User: The target is YcfA from Bacillota, a predicted RNA-binding protein of the HicA-like family, and the binder is a nanobody.

Target sequence: MAGVDKIVDKMKRQPNNISFPEAKKVLEKYGYEEKRSKGSHHIFKNPDTKDRMPLPRQSPLKPYLVRDVLKRIGEE

Starting nanobody: ELQLVESGGGLVQAGGSLTVSCAASGFISGIIAMGWSRQAPGKERELVAMINSFGTLNYADTVEGRFTISRDNAKNTLYLQMNSLKPEDTAMYYCVAVLPRRPSSSGGLEKYWGQGTQVTVSG

Here is the predicted structure of the unmutated complex.
Amino acid sequence: MAGVDKIVDKMKRQPNNISFPEAKKVLEKYGYEEKRSKGSHHIFKNPDTKDRMPLPRQSPLKPYLVRDVLKRIGEE
Amino acid sequence: ELQLVESGGGLVQAGGSLTVSCAASGFISGIIAMGWSRQAPGKERELVAMINSFGTLNYADTVEGRFTISRDNAKNTLYLQMNSLKPEDTAMYYCVAVLPRRPSSSGGLEKYWGQGTQVTVSG
């Protein structure tokens, strides 16, 4: 299982090849908590920033969602 | 290193208005959210308002409609305009910035705080 640092690097190099579990792992490392797990969308909330990110349970994720994750963790 | 310096606190009558400022300097490029928290004596620090890098604003229920957070990116300065002030708003107001934790190998986020500016609302 790849560490979060390697997944973040992969997000930058291959934004079209990121799975939902990979993005979830990154978000959780950066303080997001999954608050909802129904249907195709999971809501991740960060109690420190009050940010929320809806993320569809699809693999691979669309590249714009991968870029959104990078921005939310300060890696854009 | 990131430095946050608050100013603009003071004594104001109930019903009055006051703006506090937070000047950010140093490593500001990594900031993903900025905001204000407050702490009254004997109470826990309470988040008052937050603005993230997307420009999304969040307010505590107790201040929504009365307080406005804004940011001047040219001056790297965050503002909190406080209107219709109540004695319950009396607190030390802290600027907070959220950044990726360093060293980055561990991941996660870290909060940086200013020294605070006192706001006192007399009835």
């Amino acid at each position: 299982m790849a560490g979060v640092d390697k997944i973040v690097d992969k997000m930058k190099r291959q934004p079209n090849n990121i799975s939902f579990p990979e993005a979830k792992k990154v978000l959780e490392k950066y303080g997001y908590e999954e608050k909802r797990s129904k249907g195709s969308h999971h809501i991740f909330k960060n109690p420190d920033t009050k940010d929320r990110m809806p993320l569809p349970r699809q693999s691979p994720l669309k590249p714009y969602l991968v870029r959104d994750v990078l921005k939310r963790i300060g890696e854009e | 290193e990131l430095q946050l310096v608050e100013s603009g606190g003071g004594l104001v009558q109930a019903g009055g208005s006051l703006t506090v400022s937070c000047a950010a300097s140093g490593f500001i490029s990594g900031i993903i959210a900025m905001g204000w928290s407050r702490q009254a004596p004997g109470k826990e620090r309470e988040l008052v308002a937050m603005i993230n890098s997307f420009g999304t604003l969040n307010y505590a229920d107790t201040v929504e409609g009365r307080f406005t957070i804004s940011r001047d990116n040219a001056k790297n300065t965050l503002y909190l305009q406080m209107n219709s002030l109540k004695p319950e708003d009396t607190a030390m107001y802290y600027c907070v910035a959220v950044l990726p934790r360093r060293p980055s190998s561990s991941g996660g986020l870290e909060k940086y705080w200013g020294q605070g500016t006192q706001v006192t609302v007399s009835g």

Where do they meet?

Advisor: The site spans the target's N46 to D51 stretch, a helical surface including D5, V8, D9, K29 and Y30, and K71 to E75. Numbering is sequential along each chain and follows no antibody scheme. All structures and changes in binding here are computed, not measured. Each step makes swaps in the template, the best nanobody so far.

User: The binder's M50, in CDR2, rests against target T49. Is M50→S a predicted improvement or regression?

Advisor: A regression. No reliable pose emerges, so contacts cannot explain it, though serine may be too small to replace methionine's packing.

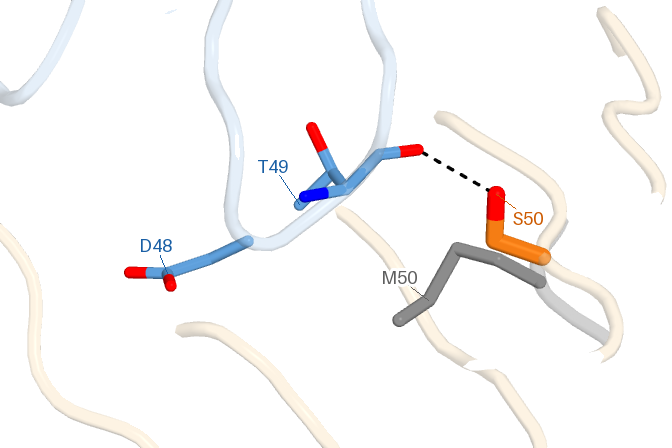
M50→S beside target D48 and T49, with the old side chain gray, the new one orange and target residues blue. Here and below, any dashes link polar atoms that lie close in one sampled model; only those that persist from model to model count as bonds in the text.

User: M50→H changes the same T49 contact, and S105→Y replaces a CDR3 serine that grazes target D5. Is the predicted effect on affinity positive, negative or null?

Advisor: Negative. The pose is again uncertain, and neither swap can be blamed alone.

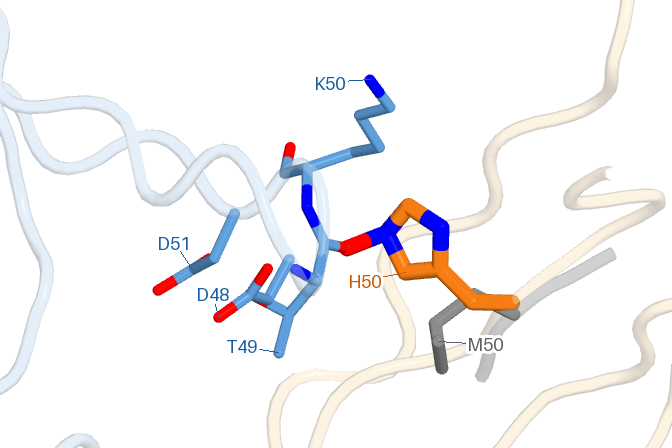
M50→H beside target D48, T49, K50 and D51.

User: I32, in CDR1, lightly touches target T49, K71, R72 and G74. Does I32→L improve predicted binding?

Advisor: Yes, and it joins the template. Leucine keeps those light contacts and also reaches target I73. In CDR2, M50 moves from target T49 to K50, F54 trades target K71 for D51, and N52 switches its hydrogen bond from target D51 to the T49 backbone. Leucine's different branching may let the neighboring loop settle better.

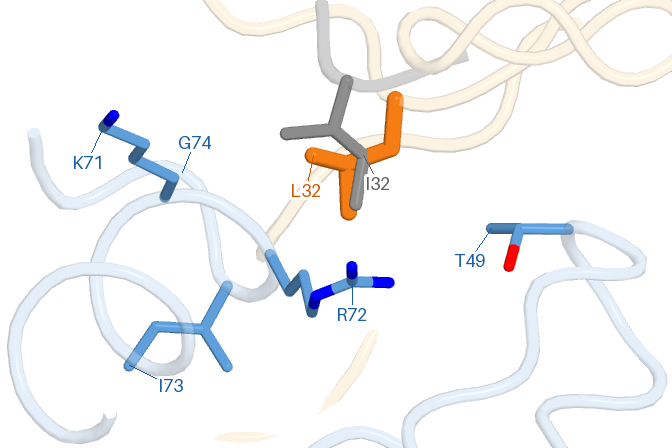
I32→L with target T49 and K71 to G74.

User: In CDR3, R102 forms a salt bridge with target E75, and G107 brushes target K29 and Y30. What is the expected outcome of R102→Q with G107→Y?

Advisor: Probably unchanged binding, so the template stays. Q102 has no stable contact, while Y107 lies against target V4, D5, K29 and Y30 and hydrogen-bonds to D5. A gain may offset a loss, or both may matter little.

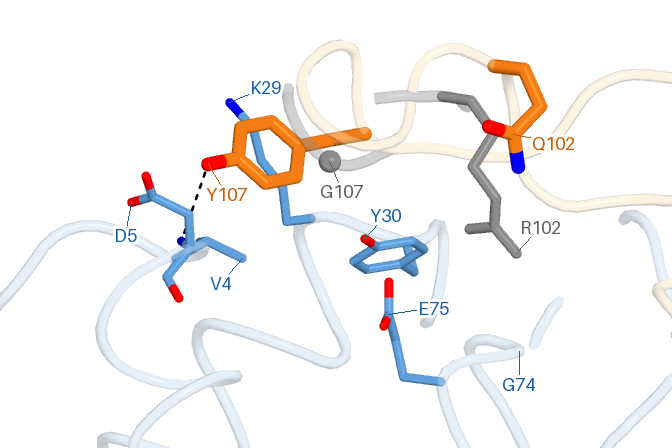
G107→Y and R102→Q with target V4, D5, K29, Y30 and E75.

User: L32 skims target T49 and K71 to G74, A33 meets T49, V98 meets D48 and T49, and S106 has a backbone hydrogen bond to target K29. Is predicted binding preserved, improved or reduced after L32→I, A33→S, V98→L and S106→P?

Advisor: Reduced, with no dependable pose. Undoing the favorable leucine probably contributes, but the swaps cannot be separated here.

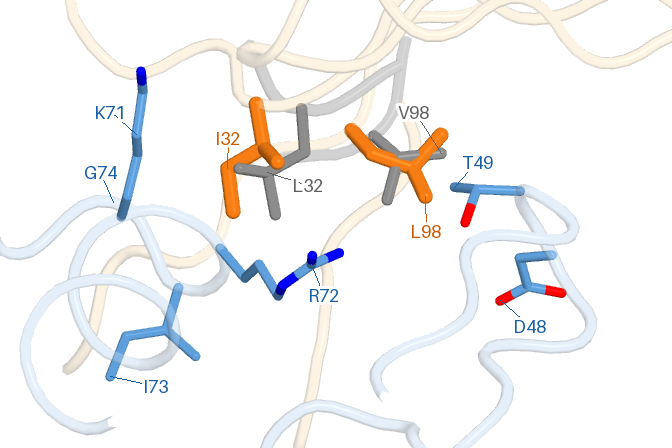
L32→I and V98→L with target D48, T49 and K71 to G74.

User: The binder's N52 hydrogen-bonds to the backbone of target T49. Is N52→Q predicted to bind worse than the template?

Advisor: No, it is far better and becomes the template. Glutamine keeps that bond and also packs against target D51. Framework L47 gains contact with target D48, M50 regains target T49, and N58 bonds to the target's K50 backbone. The extra methylene may give CDR2 a better spacing along this stretch.

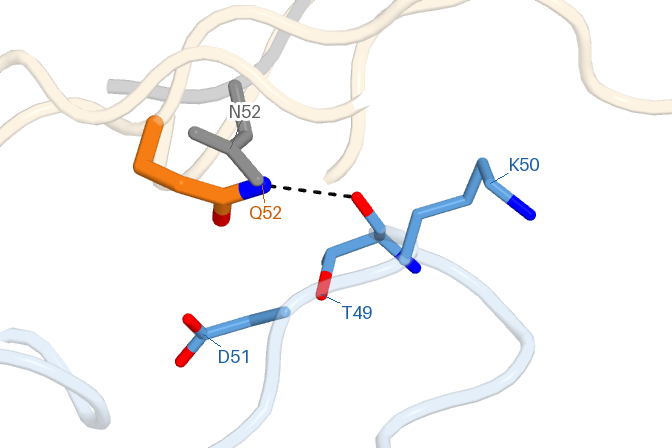
N52→Q with target T49, K50 and D51.

User: Q52→N shortens that side chain on target T49 and D51, while S105→R replaces the serine grazing target D5. Is the pair a predicted improvement or regression?

Advisor: An improvement, and both carry forward. R105 lies on target D5 and V8, forms salt bridges with D5, D9 and E75, and makes a backbone hydrogen bond to Y30, despite the target's positive K12 nearby. N52 keeps its bond to target T49 but loses the D51 packing. Since asparagine just restores an earlier, weaker state, the gain points to arginine, probably through charge pairing.

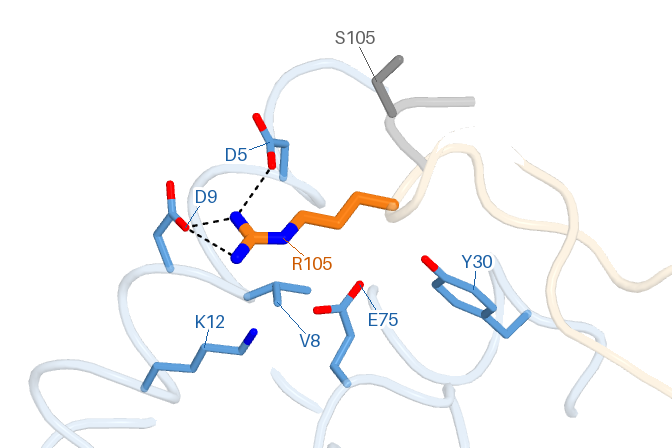
S105→R with target D5, V8, D9, K12, Y30 and E75.

User: V98, in CDR3, sits against target D48 and T49. Is the computed effect of V98→Y on affinity positive, negative or null?

Advisor: Negative. Tyrosine touches the same residues, but the binder's L109 and K111 stop packing against target D48, and N52's bond moves from target T49 to D51. The ring may crowd its neighbors.

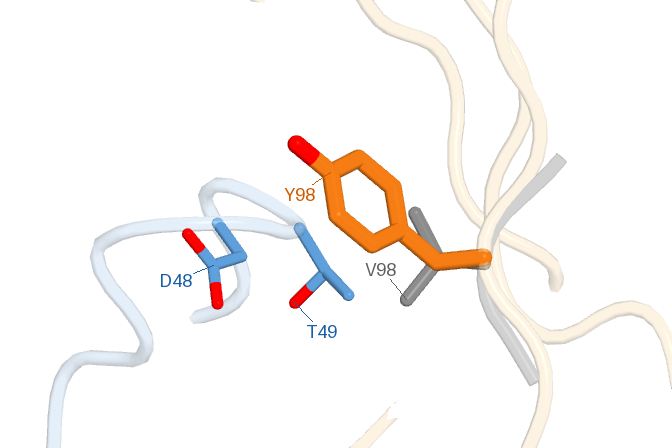
V98→Y with target D48 and T49.

User: N58, in CDR2, contacts target K50, and L109, in CDR3, contacts target Y30 and D48. Does N58→Y with L109→K improve modelled binding?

Advisor: No, it makes it far worse. Y58 still meets target K50, but K109 has no steady partner. The pose shifts, and R105 loses target D5 and V8. Lysine's charge may suit the aromatic surface poorly, though the new tyrosine could share the blame.

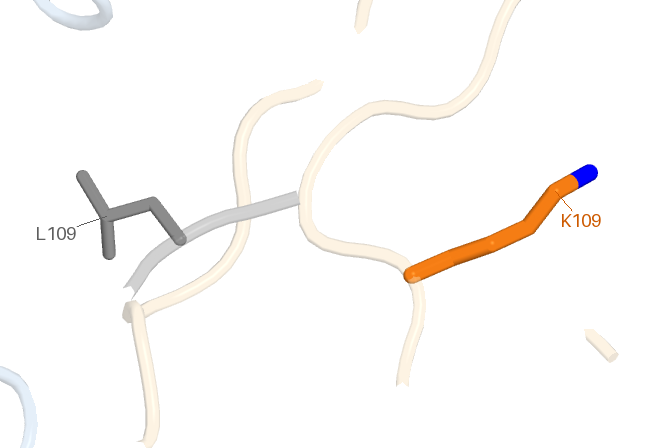
L109→K, with the old binder laid onto the new pose and no target residue close enough to draw.

User: What is the expected outcome of V98→H, at the valine touching target D48 and T49?

Advisor: Probably diminished binding. Histidine keeps both contacts, but CDR2 rearranges: M50 leaves target K50, F54 leaves target D51, and N52 again loses the target's T49 backbone. Like tyrosine, histidine seems too bulky here.

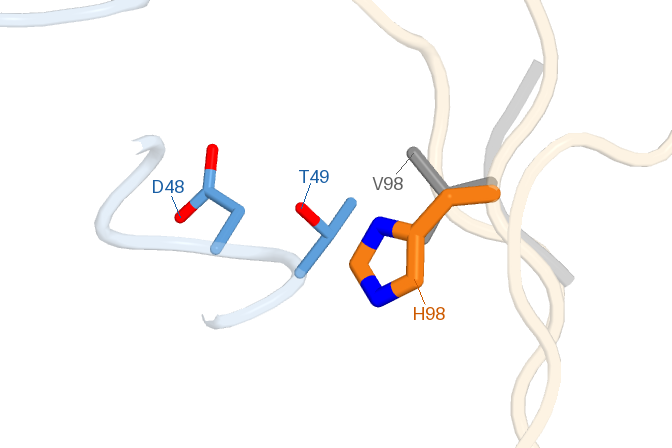
V98→H with target D48 and T49.

User: I28, in CDR1, has no lasting target contact, and S104, in CDR3, just reaches target E75. Is predicted binding preserved, improved or reduced after I28→T and S104→P?

Advisor: Preserved, and the template stays. T28 remains out of contact and P104 still grazes target E75, although L109 loses target D48. Both swapped positions appear peripheral.

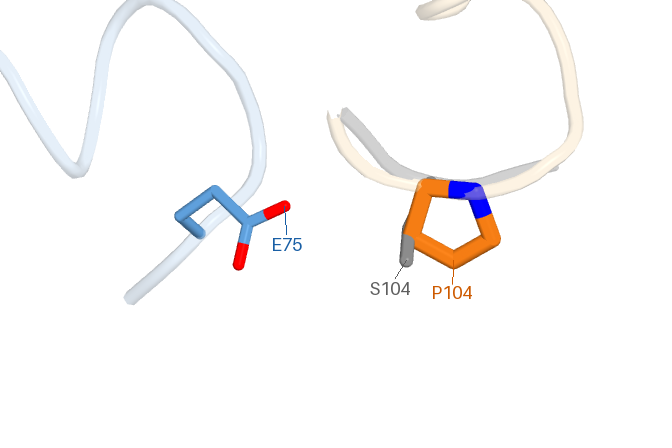
S104→P with target E75.

User: N52 bonds to target T49, P100 brushes target Y30, I73 and G74, S106 brushes target K29 and Y30, and K111 forms a salt bridge with target D48. Is a variant with N52→S, P100→Q, S106→W and K111→T predicted to bind worse?

Advisor: Yes, far worse. S52 bonds to target D51 instead, the other new residues make no stable contact, and G108 loses its backbone bond to target K29. Losing several polar anchors together is a plausible cause.

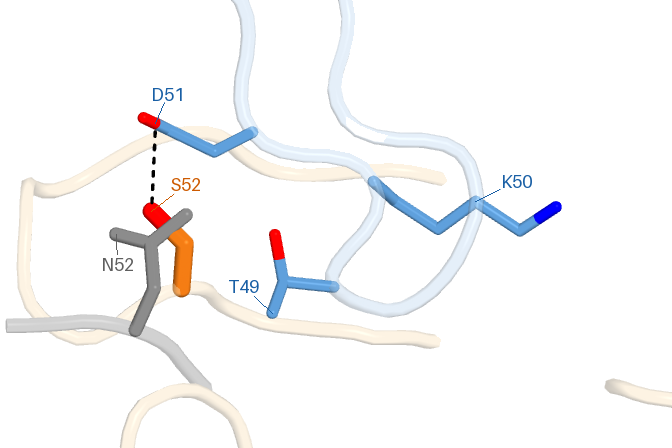
N52→S with target T49, K50 and D51.

User: L109 leans on target Y30 and D48. Is L109→N a predicted improvement or regression?

Advisor: A regression. Asparagine touches and hydrogen-bonds to target D48 but leaves Y30, while R105 loses its salt bridge to target D5 and its backbone bond to Y30. The new polar bond apparently cannot replace hydrophobic packing against the ring.

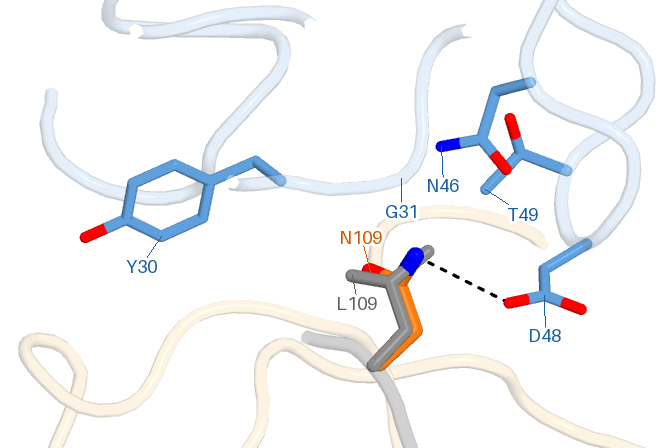
L109→N with target Y30, N46, D48 and T49.

User: G108, in CDR3, hydrogen-bonds backbone to backbone with target K29. Is the predicted effect of G108→L on affinity positive, negative or null?

Advisor: Strongly negative. The bond disappears and leucine finds no lasting contact. Glycine, lacking a side chain, probably permits a close approach or backbone shape that leucine cannot.

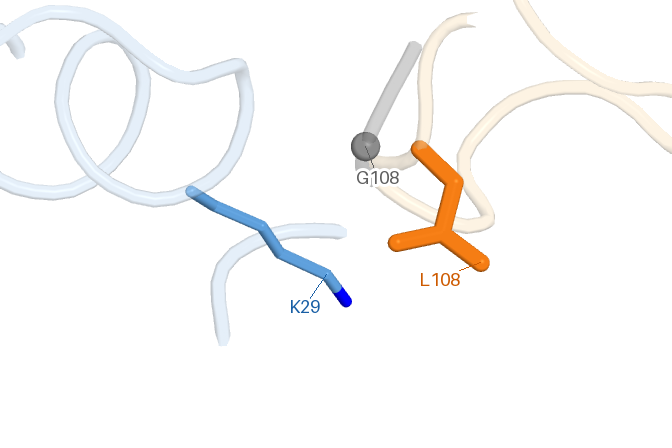
G108→L with target K29.

User: R105 pairs with target D5, D9 and E75 and also touches V8 and Y30. Does R105→N improve predicted binding?

Advisor: No, it makes it worse. Asparagine still packs against target D5 and V8, with a hydrogen bond to D9 and a backbone one to E75, but the salt bridges are gone. This suggests the charge itself matters.

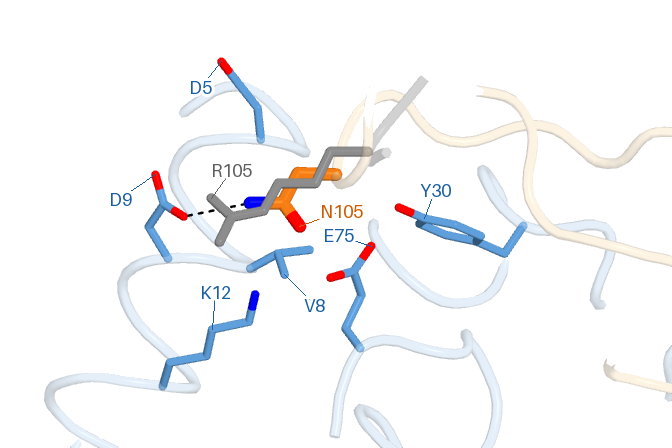
R105→N with target D5, V8, D9, K12, Y30 and E75.

User: L32 skims target T49, K71, R72 and G74, V98 meets target D48 and T49, S106 grazes target K29 and Y30, and K111 pairs with target D48. What is expected from L32→I, V98→L, S106→P and K111→Y?

Advisor: Probably greatly diminished binding. There is no trustworthy pose to explain it. Removing the charge facing target D48 may contribute, but that swap is not isolated.

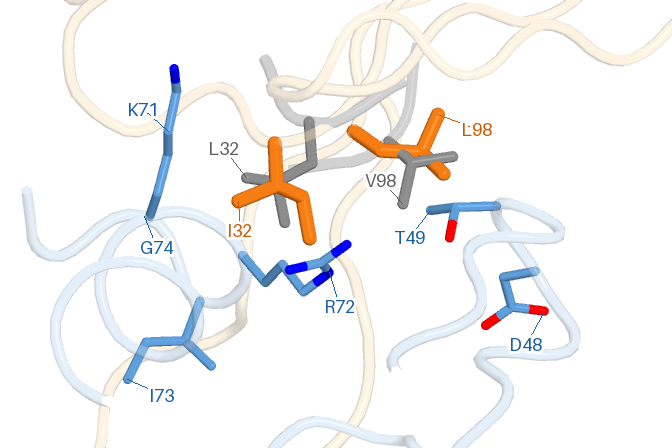
L32→I and V98→L with target D48, T49 and K71 to G74.

User: I28 and CDR2's L57 lack steady target contacts, N52 bonds to the target's T49 backbone, and S104 grazes target E75. Is predicted binding preserved, improved or reduced after I28→T, N52→Q, L57→I and S104→P?

Advisor: Improved, and all four enter the template. Q52 keeps the bond and adds packing against target D51, while L32 settles on target I73 and L47 on target D48. The other swapped positions gain no contacts. Glutamine is the likeliest cause, since it helped alone and I28→T with S104→P was neutral, but L57→I is untested by itself.

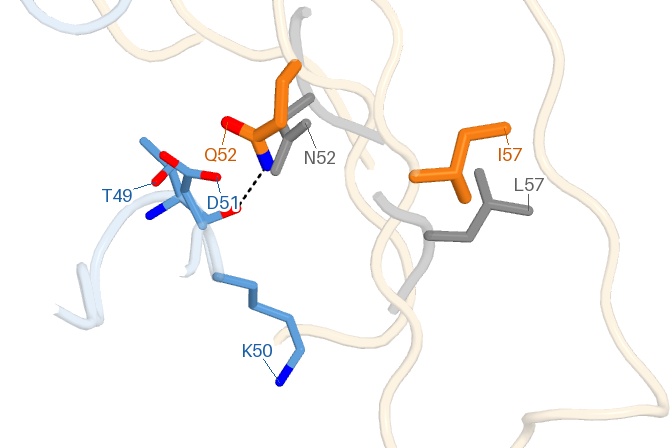
N52→Q and L57→I with target T49, K50 and D51.

User: M50 contacts target T49 and K50, Q52 target T49 and D51, F54 target D51 and R72, and V98 target T49. Is a variant with M50→R, Q52→Y, F54→E and V98→H predicted to bind worse?

Advisor: Yes, far worse, and it cannot be placed reliably. Larger side chains may crowd target T49, and glutamate may repel target D51, but neither idea can be checked from contacts.

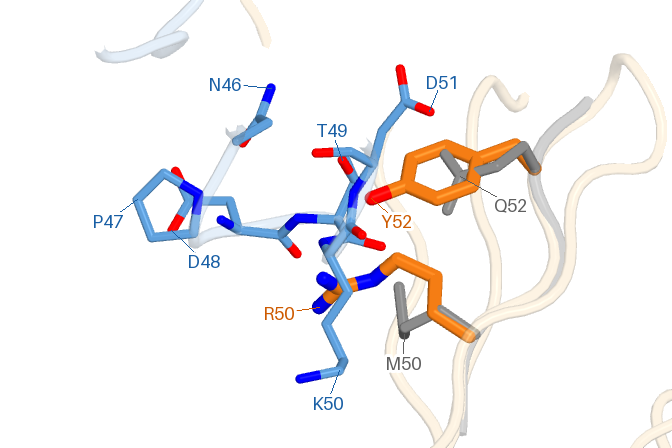
Q52→Y and M50→R, with the variant laid onto the earlier design's pose beside target N46 to D51.

User: Which design ranks best overall?

Advisor: The template carrying I28→T, I32→L, N52→Q, L57→I, S104→P and S105→R. It has a confidently modelled interface and is predicted to bind far better than the start.

Its sequence: ELQLVESGGGLVQAGGSLTVSCAASGFTSGILAMGWSRQAPGKERELVAMIQSFGTINYADTVEGRFTISRDNAKNTLYLQMNSLKPEDTAMYYCVAVLPRRPPRSGGLEKYWGQGTQVTVSG

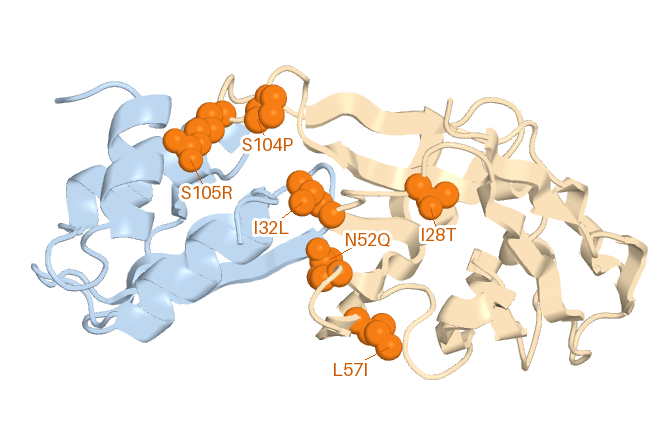
The whole final complex, with the target pale blue, the binder pale orange and side chains that differ from the start as orange spheres.

User: What does this target want from a binder?

Advisor: The predictions favor a close fit around target D48 to D51. On the binder, that means glutamine at 52 to combine a hydrogen bond with packing, methionine at 50 and a compact valine at 98, with leucine at 32 against target I73. The binder's A33, L47, F54, N58 and K111 also line this stretch, with K111 supplying a salt bridge, though none is tested alone.

Along the target's helices, they favor arginine at binder position 105 for the acidic patch around target D5 and E75, glycine at 108 for the backbone bond to target K29, and hydrophobic leucine at 109 against target Y30. Binder positions 28, 57 and 104 appear to tolerate the swaps tried.

They argue against rings at 98, serine at 50, a neutral residue at 105, polar residues at 109 and, especially, a bulky side chain at 108.